Side-chain replacements in a minibinder against HypA

The target is the hydrogenase maturation nickel metallochaperone HypA from Pseudomonadota.

Target sequence: MHEQHLMQDVMRQIESVASREQAGEILRVRVWLGALSHFSAASFTEHFRRLAAGSCMQNASLELTKSEDIHHPDAQGVIIESIDVSPPVAGREDTKMTCSRSREC

Starting binder sequence: LIFYIYLDGNLVSELRLRRDGGHVRVIEEEPFEDRRVSRRLMRILRRVVAEVKRAEPPSADAFRRAIHARFAAANGSRRGLRIVHRPEPPQ

Predicted complex (target, then binder):
């Protein structure tokens, strides 16, 4: 239950980034897993792949770091450290721009 | 290459990076003022960014890792810092 809410929040954060950046897909997500989090690298990957299916994240690489420091202030947490987004392809999707004389461009 | 740096979910900096031989340099930095972000966190971030820029790391990934490591060390927590990276196409 708690893990499902954490995963949904993670996915929501990533989707927000993709929307803001107008990215067609997420290339990589780097996540730091606290020592006392309920995720192993394997369990996080399983949940991520299940929820990412059919989304901008379905092909994303995962870079996971599992901390062993149970006294870390963030030991119970899951932290998204970075997200790599695709190059902006939206510029080509605006095909109604002035380049309508295609061969000359 | 562009790094968008977020503190507590707020965009606070944009760094334009360029590969220059065997290292990555910041060619343009755009800081954003946001009163919702702690002055302490902003001070830490600015110091960390300056230190990593001076170190001239060999790649964008090394740059990002260095920022996170130094931020966590100075802040005492990894929480609050997120970097969105837009890499160049692999062409």
């Amino acid at each position: 239950m708690h893990e499902q809410h954490l995963m949904q929040d993670v996915m929501r954060q990533i989707e927000s980034v993709a929307s803001r950046e107008q990215a067609g897909e997420i290339l990589r997500v780097r996540v730091w897993l606290g020592a006392l989090s309920h995720f192993s690298a394997a369990s996080f990957t399983e949940h991520f792949r299940r929820l990412a299916a059919g989304s901008c994240m379905q092909n994303a690489s995962l870079e996971l770091t599992k901390s062993e420091d149970i006294h870390h202030p963030d030991a119970q947490g899951v932290i998204i450290e970075s997200i790599d987004v695709s190059p902006p392809v939206a510029g080509r999707e605006d095909t109604k721009m002035t380049c309508s004389r295609s061969r000359e461009c | 290459l562009i790094f968008y740096i977020y503190l507590d979910g707020n965009l606070v900096s944009e760094l334009r990076l360029r590969r220059d031989g065997g290292h990555v340099r910041v060619i343009e930095e755009e800081p954003f003022e946001d009163r919702r972000v702690s002055r302490r966190l902003m001070r830490i971030l600015r110091r960390v960014v300056a230190e990593v820029k001076r170190a001239e790391p060999p790649s964008a990934d090394a740059f990002r890792r260095a920022i996170h490591a130094r931020f966590a060390a100075a802040n005492g927590s990894r929480r609050g810092l997120r970097i969105v990276h837009r890499p160049e196409p692999p062409q």

All structures and binding changes here are computed predictions, and none is confirmed by measurement.

What does D61E/R86K do to the starting binder? Predicted binding is essentially unchanged, so the start remains the best design so far. Glu61, in helix 2, keeps aspartate's salt bridge to target Arg30 but approaches the like-charged target Glu63. Lys86, in strand 4, keeps arginine's salt bridge to target Glu21 while losing a hydrogen bond to target Ser86. Preserving both charges probably preserves most of the fit.

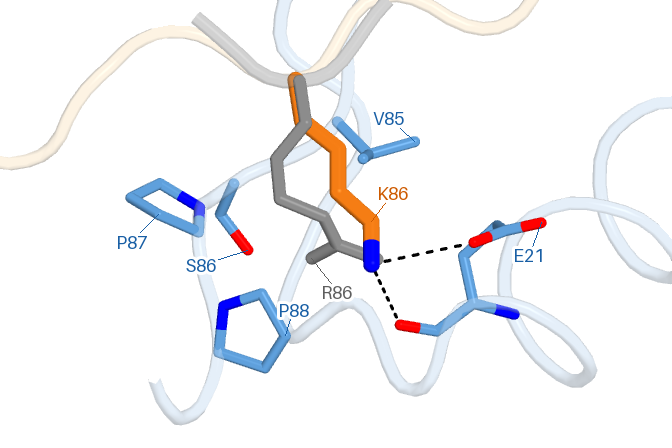
R86K is shown near target Glu21 and Val85, with the old side chain gray, the new one orange and target residues blue. Throughout, dashed lines are the polar contacts of just the one model drawn; the discussion ignores those that don't recur across predictions.

How does Y6D/L81H/R86I fare? By the model, this candidate is far less likely to bind, and it cannot be placed reliably. Binder Tyr6, in strand 1, hydrogen-bonds to and rests against target Arg20, while binder Leu81, in strand 4, only grazes the target. Aspartate lacks tyrosine's reach and isoleucine cannot form a salt bridge with target Glu21, but the effects cannot be separated.

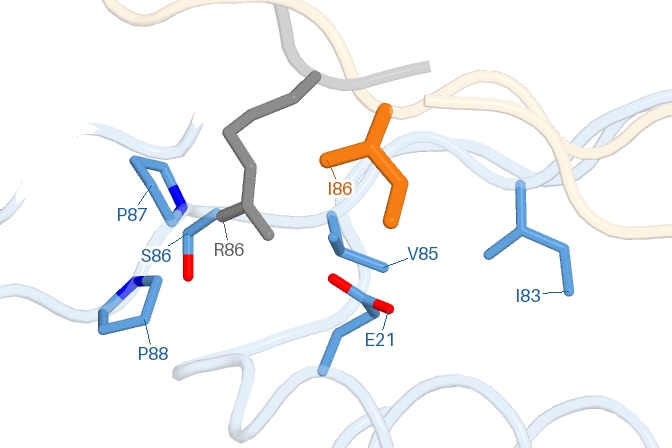
R86I is shown with target Glu21, Val85 and Ser86.

What about R64N/V84F? Predicted binding is greatly reduced, with no dependable complex. Binder Arg64, in helix 2, touches target Ser82 near the like-charged target Arg30. Binder Val84, in strand 4, nestles against target Val17, Glu21 and Val85, where a phenyl ring may be too large.

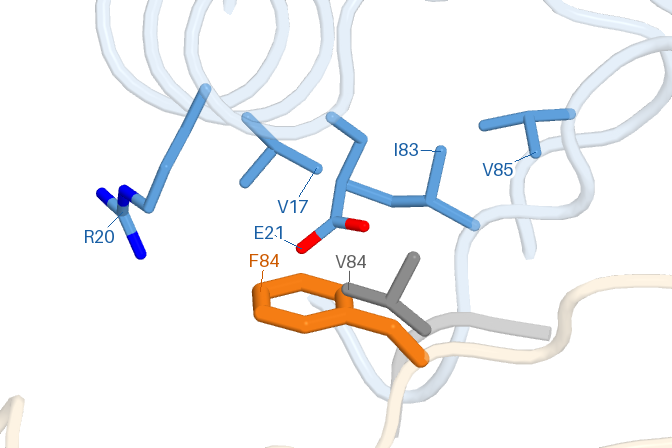
V84F is shown with target Val17, Glu21 and Val85.

What follows from L81E/P87K? The model finds binding much less likely and settles on no arrangement. The binder's loop residue Pro87 lies against target Leu27, a greasy partner ill suited to lysine. A charge replacing binder Leu81 could also disturb the binder's own fold.

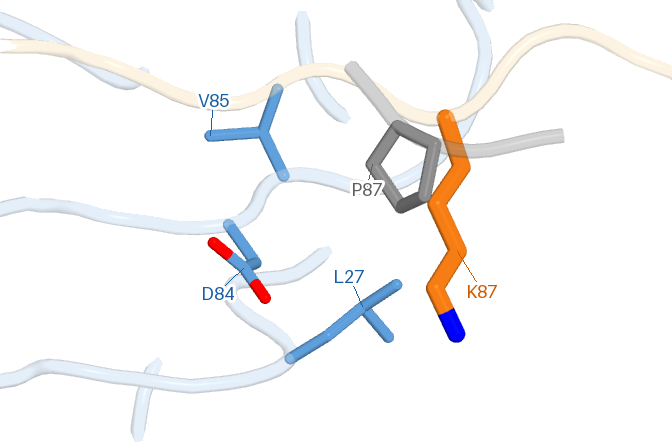
P87K is shown with target Leu27, Asp84 and Val85.

How does Y6E/H68P/H85E compare? Predicted binding falls steeply, and the docking is uncertain. Besides losing Tyr6, the binder loses His68, which hydrogen-bonds from helix 2 to the backbone of target Glu81, and His85, which hydrogen-bonds from strand 4 to target Asp84. Proline may break the helix, and Glu85 would face another acid.

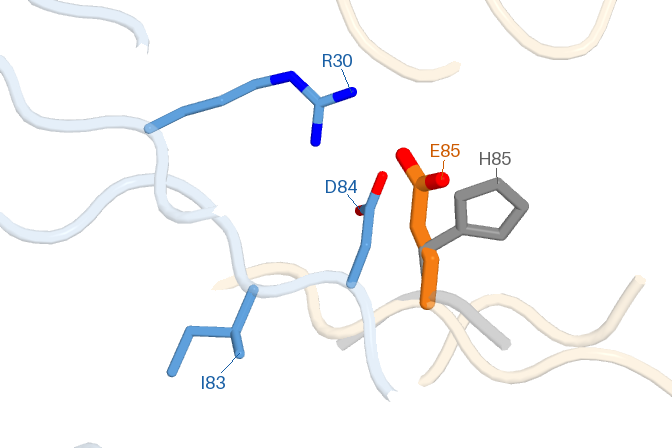
H85E is overlaid on the earlier design's pose, near target Arg30, Ile83 and Asp84.

What happens with S77I/I83R? The candidate is much less likely to bind, by the model, and has no clear position. Isoleucine cannot make the hydrogen bond from the binder's loop residue Ser77 to target Asp74. Binder Ile83 pairs its backbone with target Glu81 and Ile83, and arginine, less inclined to form strands, might unsettle that pairing.

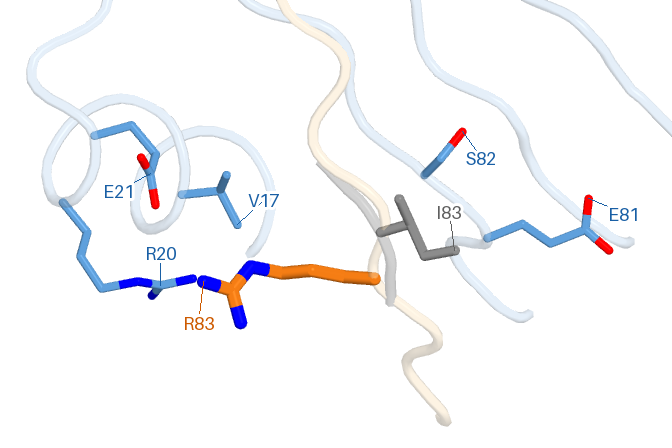
I83R is shown with target Val17, Glu81 and Ser82.

Where does Y4F/Y6H/R78H land? Predicted binding is sharply reduced, leaving no trustworthy contacts. Binder Tyr4, in strand 1, leans on target Glu21. The binder's loop residue Arg78 touches target Trp32 and His72 and forms a salt bridge with target Glu81. Histidine would probably lose that bridge, though either tyrosine replacement could also matter.

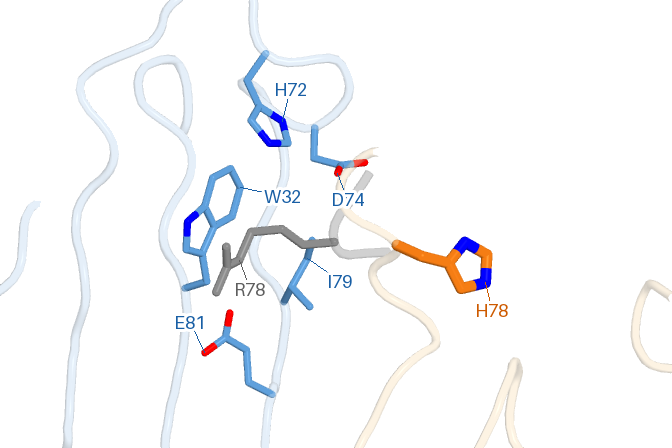
R78H is overlaid on the earlier design's pose, near target Trp32, His72 and Glu81.

What is the effect of D61S/H68N/L81M? Binding becomes far less likely in the model, which offers no firm placement. Serine gives up the binder's salt bridge to target Arg30, and asparagine may be too short to reach the backbone of target Glu81. Even the mild change to methionine cannot be cleared.

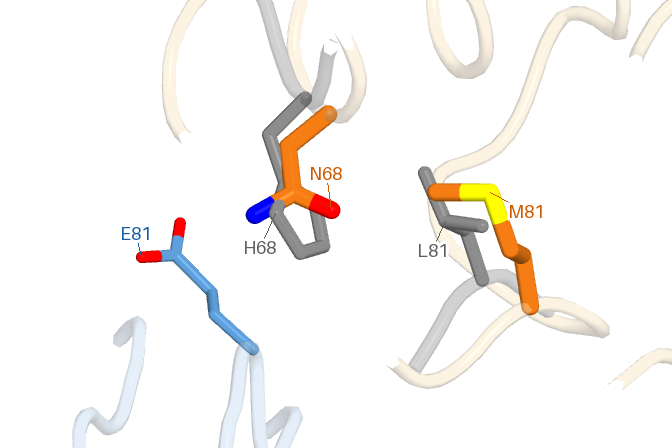
H68N/L81M is shown with target Glu81.

And Y6H/R78F? Predicted binding stays about level, and the start is kept. Binder His6 only brushes target Arg20, while Phe78 trades the salt bridge for contact with target Trp32, Ile79 and Glu81. Neither original side chain appears indispensable, so losing that bridge is unlikely to explain the Y4F/Y6H/R78H result by itself.

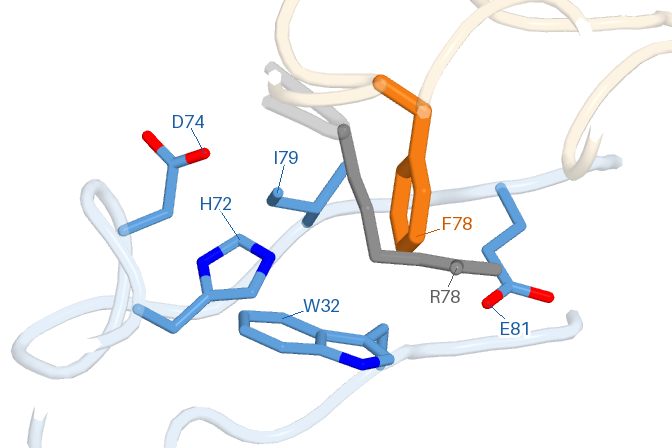
R78F is shown with target Trp32, Ile79 and Glu81.

How does R79E/P89R turn out? Predicted binding is reduced, and the pose is unresolved. Both binder positions are in loops: Arg79 forms a salt bridge with target Asp74, and Pro89 touches target Pro87. Reversing the charge at 79 plausibly turns attraction into repulsion, though P89R may contribute.

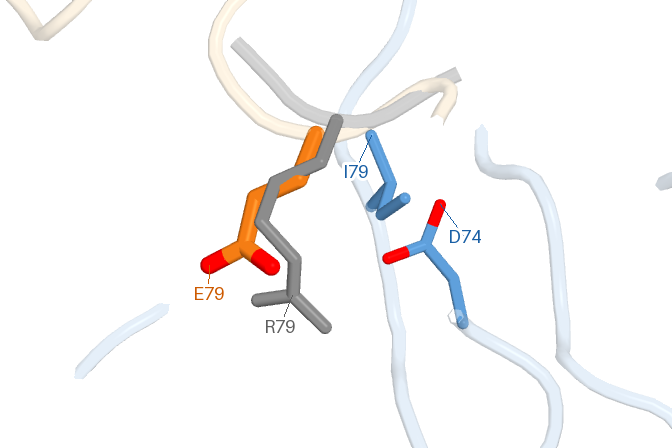
R79E is shown with target Asp74 and Ile79.

What comes of D61E/R82S/P89I? By the model, it is less likely to bind and has no settled orientation. Binder Arg82, in strand 4, hydrogen-bonds to target Gln13 and lies against target Ile83, where serine offers little surface. D61E was tolerated earlier, so suspicion falls on the other replacements.

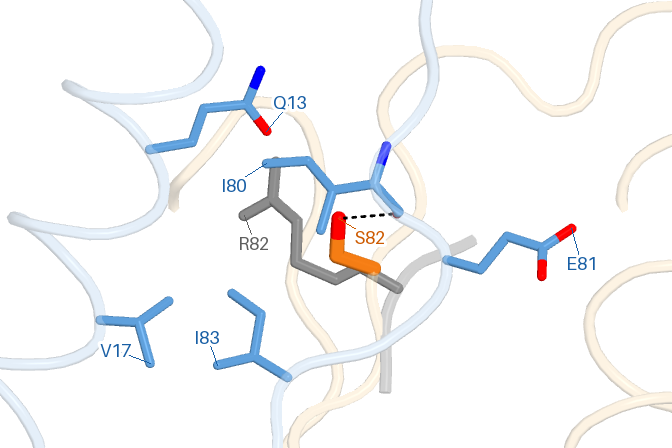
R82S is shown with target Gln13, Val17 and Ile83.

What does Y6F/G76K/R86E do? Predicted binding drops heavily, with no credible pose. Binder Phe6 lacks the hydroxyl for bonding to target Arg20, and Lys76 replaces a flexible loop glycine that skims target Pro73. Glu86 would confront target Glu21 with its own charge, a plausible but unisolated cause.

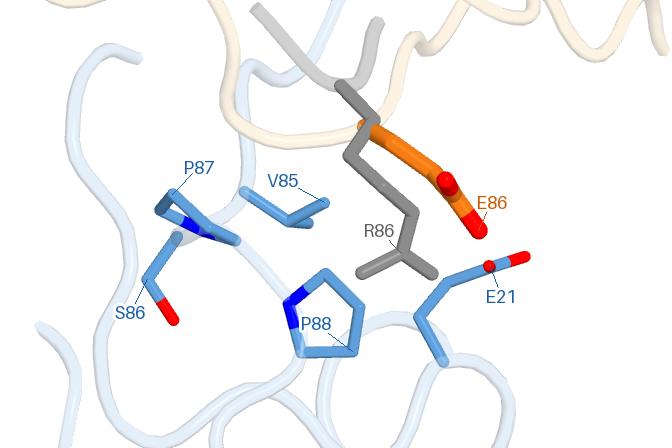
R86E is overlaid on the earlier design's pose, near target Glu21, Val85 and Ser86.

How about S77D/L81F? The model rates binding far less likely and cannot fix the binder's position. Binder Asp77 would put an acid beside target Asp74. Every candidate replacing binder Leu81 has fared badly, which its faint target contacts do not explain; a role in folding is possible.

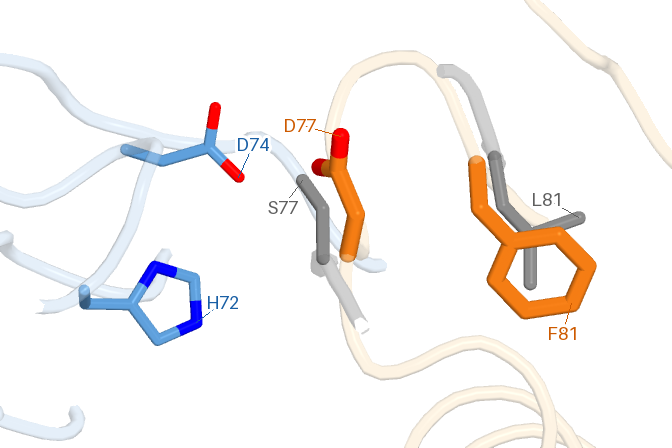
S77D/L81F is shown with target His72 and Asp74.

What results from Y6K/H68Y? Predicted binding is strongly reduced, and the complex is ill defined. Binder Lys6 would bring positive charge toward target Arg20, while Tyr68 may be too long to reproduce histidine's hydrogen bond to the target backbone.

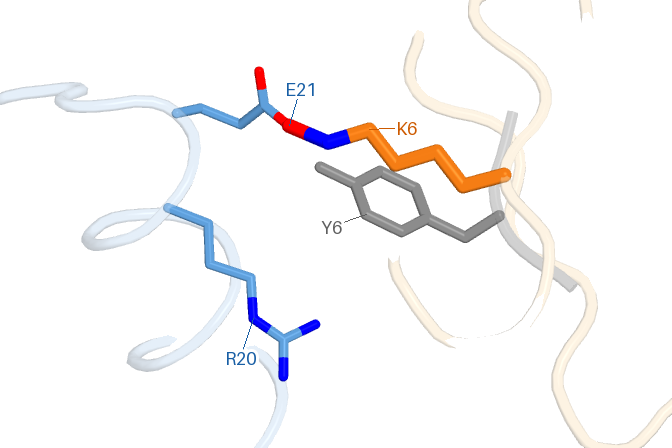
Y6K is shown with target Arg20 and Glu21.

How does H85Y/R86Y perform? It is about as likely to bind, by the model, so the start still stands. Binder Tyr85 loses the hydrogen bond to target Asp84 but keeps the backbone pairing with target Ile83 and Val85. Tyr86 hydrogen-bonds to target Glu21 and lies along target Val85 to Pro87, and binder Arg64 gains a salt bridge to target Glu81. Position 86 apparently can manage without a charge.

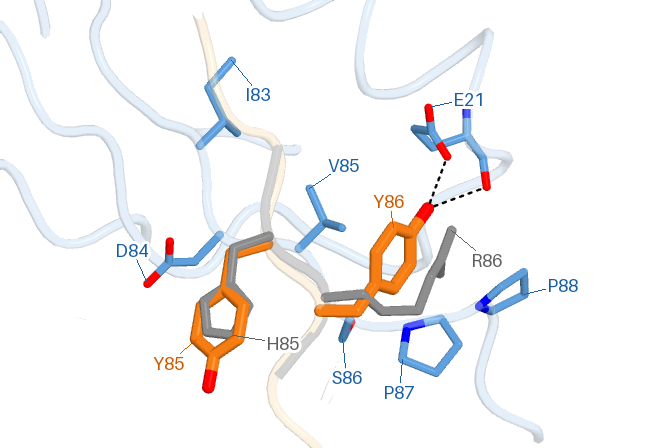
H85Y/R86Y is shown with target Glu21, Asp84 and Val85.

What happens with Y4R/R64A? Predicted binding is greatly improved, making this the best design so far. Binder Arg4 still lies against target Glu21 and adds a salt bridge to it. Ala64 removes a positive charge beside target Arg30, although binder His85 and Arg86 lose hydrogen bonds. Better charge matching is a likely reason, but neither replacement is isolated. R64N also removed that charge and fared badly, perhaps because of the accompanying V84F.

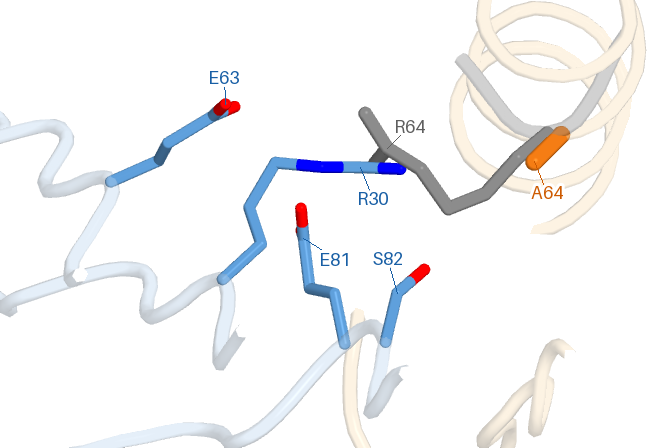
R64A is shown with target Arg30, Glu63 and Ser82.

What does adding E30R/R78N do? The model finds binding more likely, and both replacements are carried forward. Binder position 30, in strand 3, has no lasting target contact before or after. Asn78 exchanges arginine's broad contacts for a hydrogen bond to target Glu81. These contacts do not explain the gain.

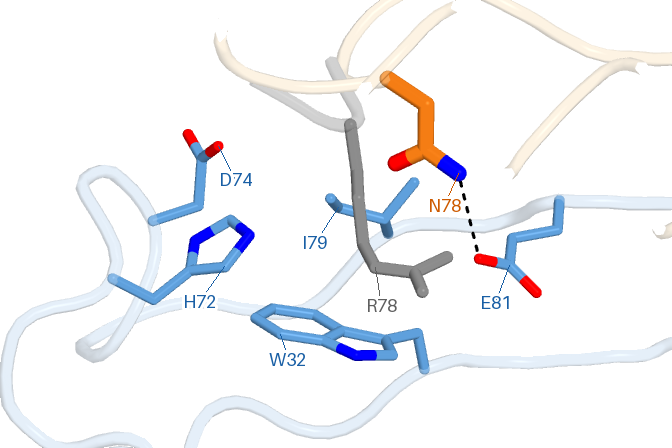
R78N is shown with target Trp32, Asp74 and Glu81.

How does I27V/P31R/R82V fare on that background? Predicted binding is improved, and all three are kept. Binder positions 27 and 31, in strand 3, make no persistent target contact. Val82 loses the hydrogen bond to target Gln13 and the contact with target Val17, but still touches target Ile83. Binder Tyr6 gains contact with target Glu21, and binder Arg65 with target Arg30. Valine favors strands more than the serine tried earlier, and replacing proline may help strand 3, but the credit cannot be divided.

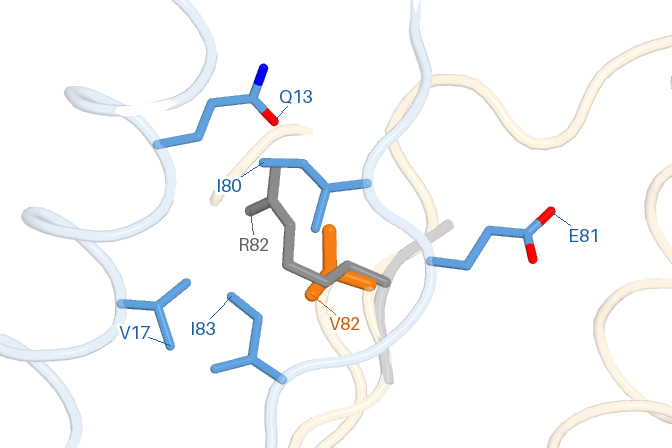
R82V is shown with target Gln13, Val17 and Ile83.

The best design overall carries Y4R/I27V/E30R/P31R/R64A/R78N/R82V. It has a confidently modelled interface and is predicted to be far more likely to bind than the start.

Its sequence is: LIFRIYLDGNLVSELRLRRDGGHVRVVEERRFEDRRVSRRLMRILRRVVAEVKRAEPPSADAFARAIHARFAAANGSNRGLVIVHRPEPPQ

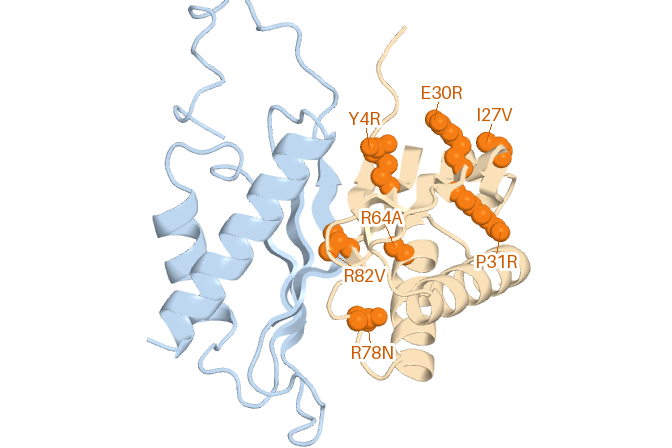
The whole final complex is shown with the target pale blue, the binder pale orange and side chains that differ from the start as orange spheres.

The predictions favor a binder whose strand 4 pairs, through positions 83 and 85, with the backbone of target residues 81 to 85, with compact hydrophobic side chains at binder positions 82 to 84. Target Glu21 suits positive or hydrogen-bonding partners: arginine at binder position 4, tyrosine at 6, and arginine, lysine or tyrosine at 86. Binder Ser77 and Arg79 serve target Asp74, and binder His68 reaches the backbone of target Glu81. Near target Arg28 and Arg30, the model favors an acid at binder position 61 and alanine at 64.

The predictions argue against acids facing target Glu21, Asp74 or Asp84, bulk at binder position 84, and replacing binder His68 or Leu81. Each of these warnings is tentative, because it rests on replacements made in combination.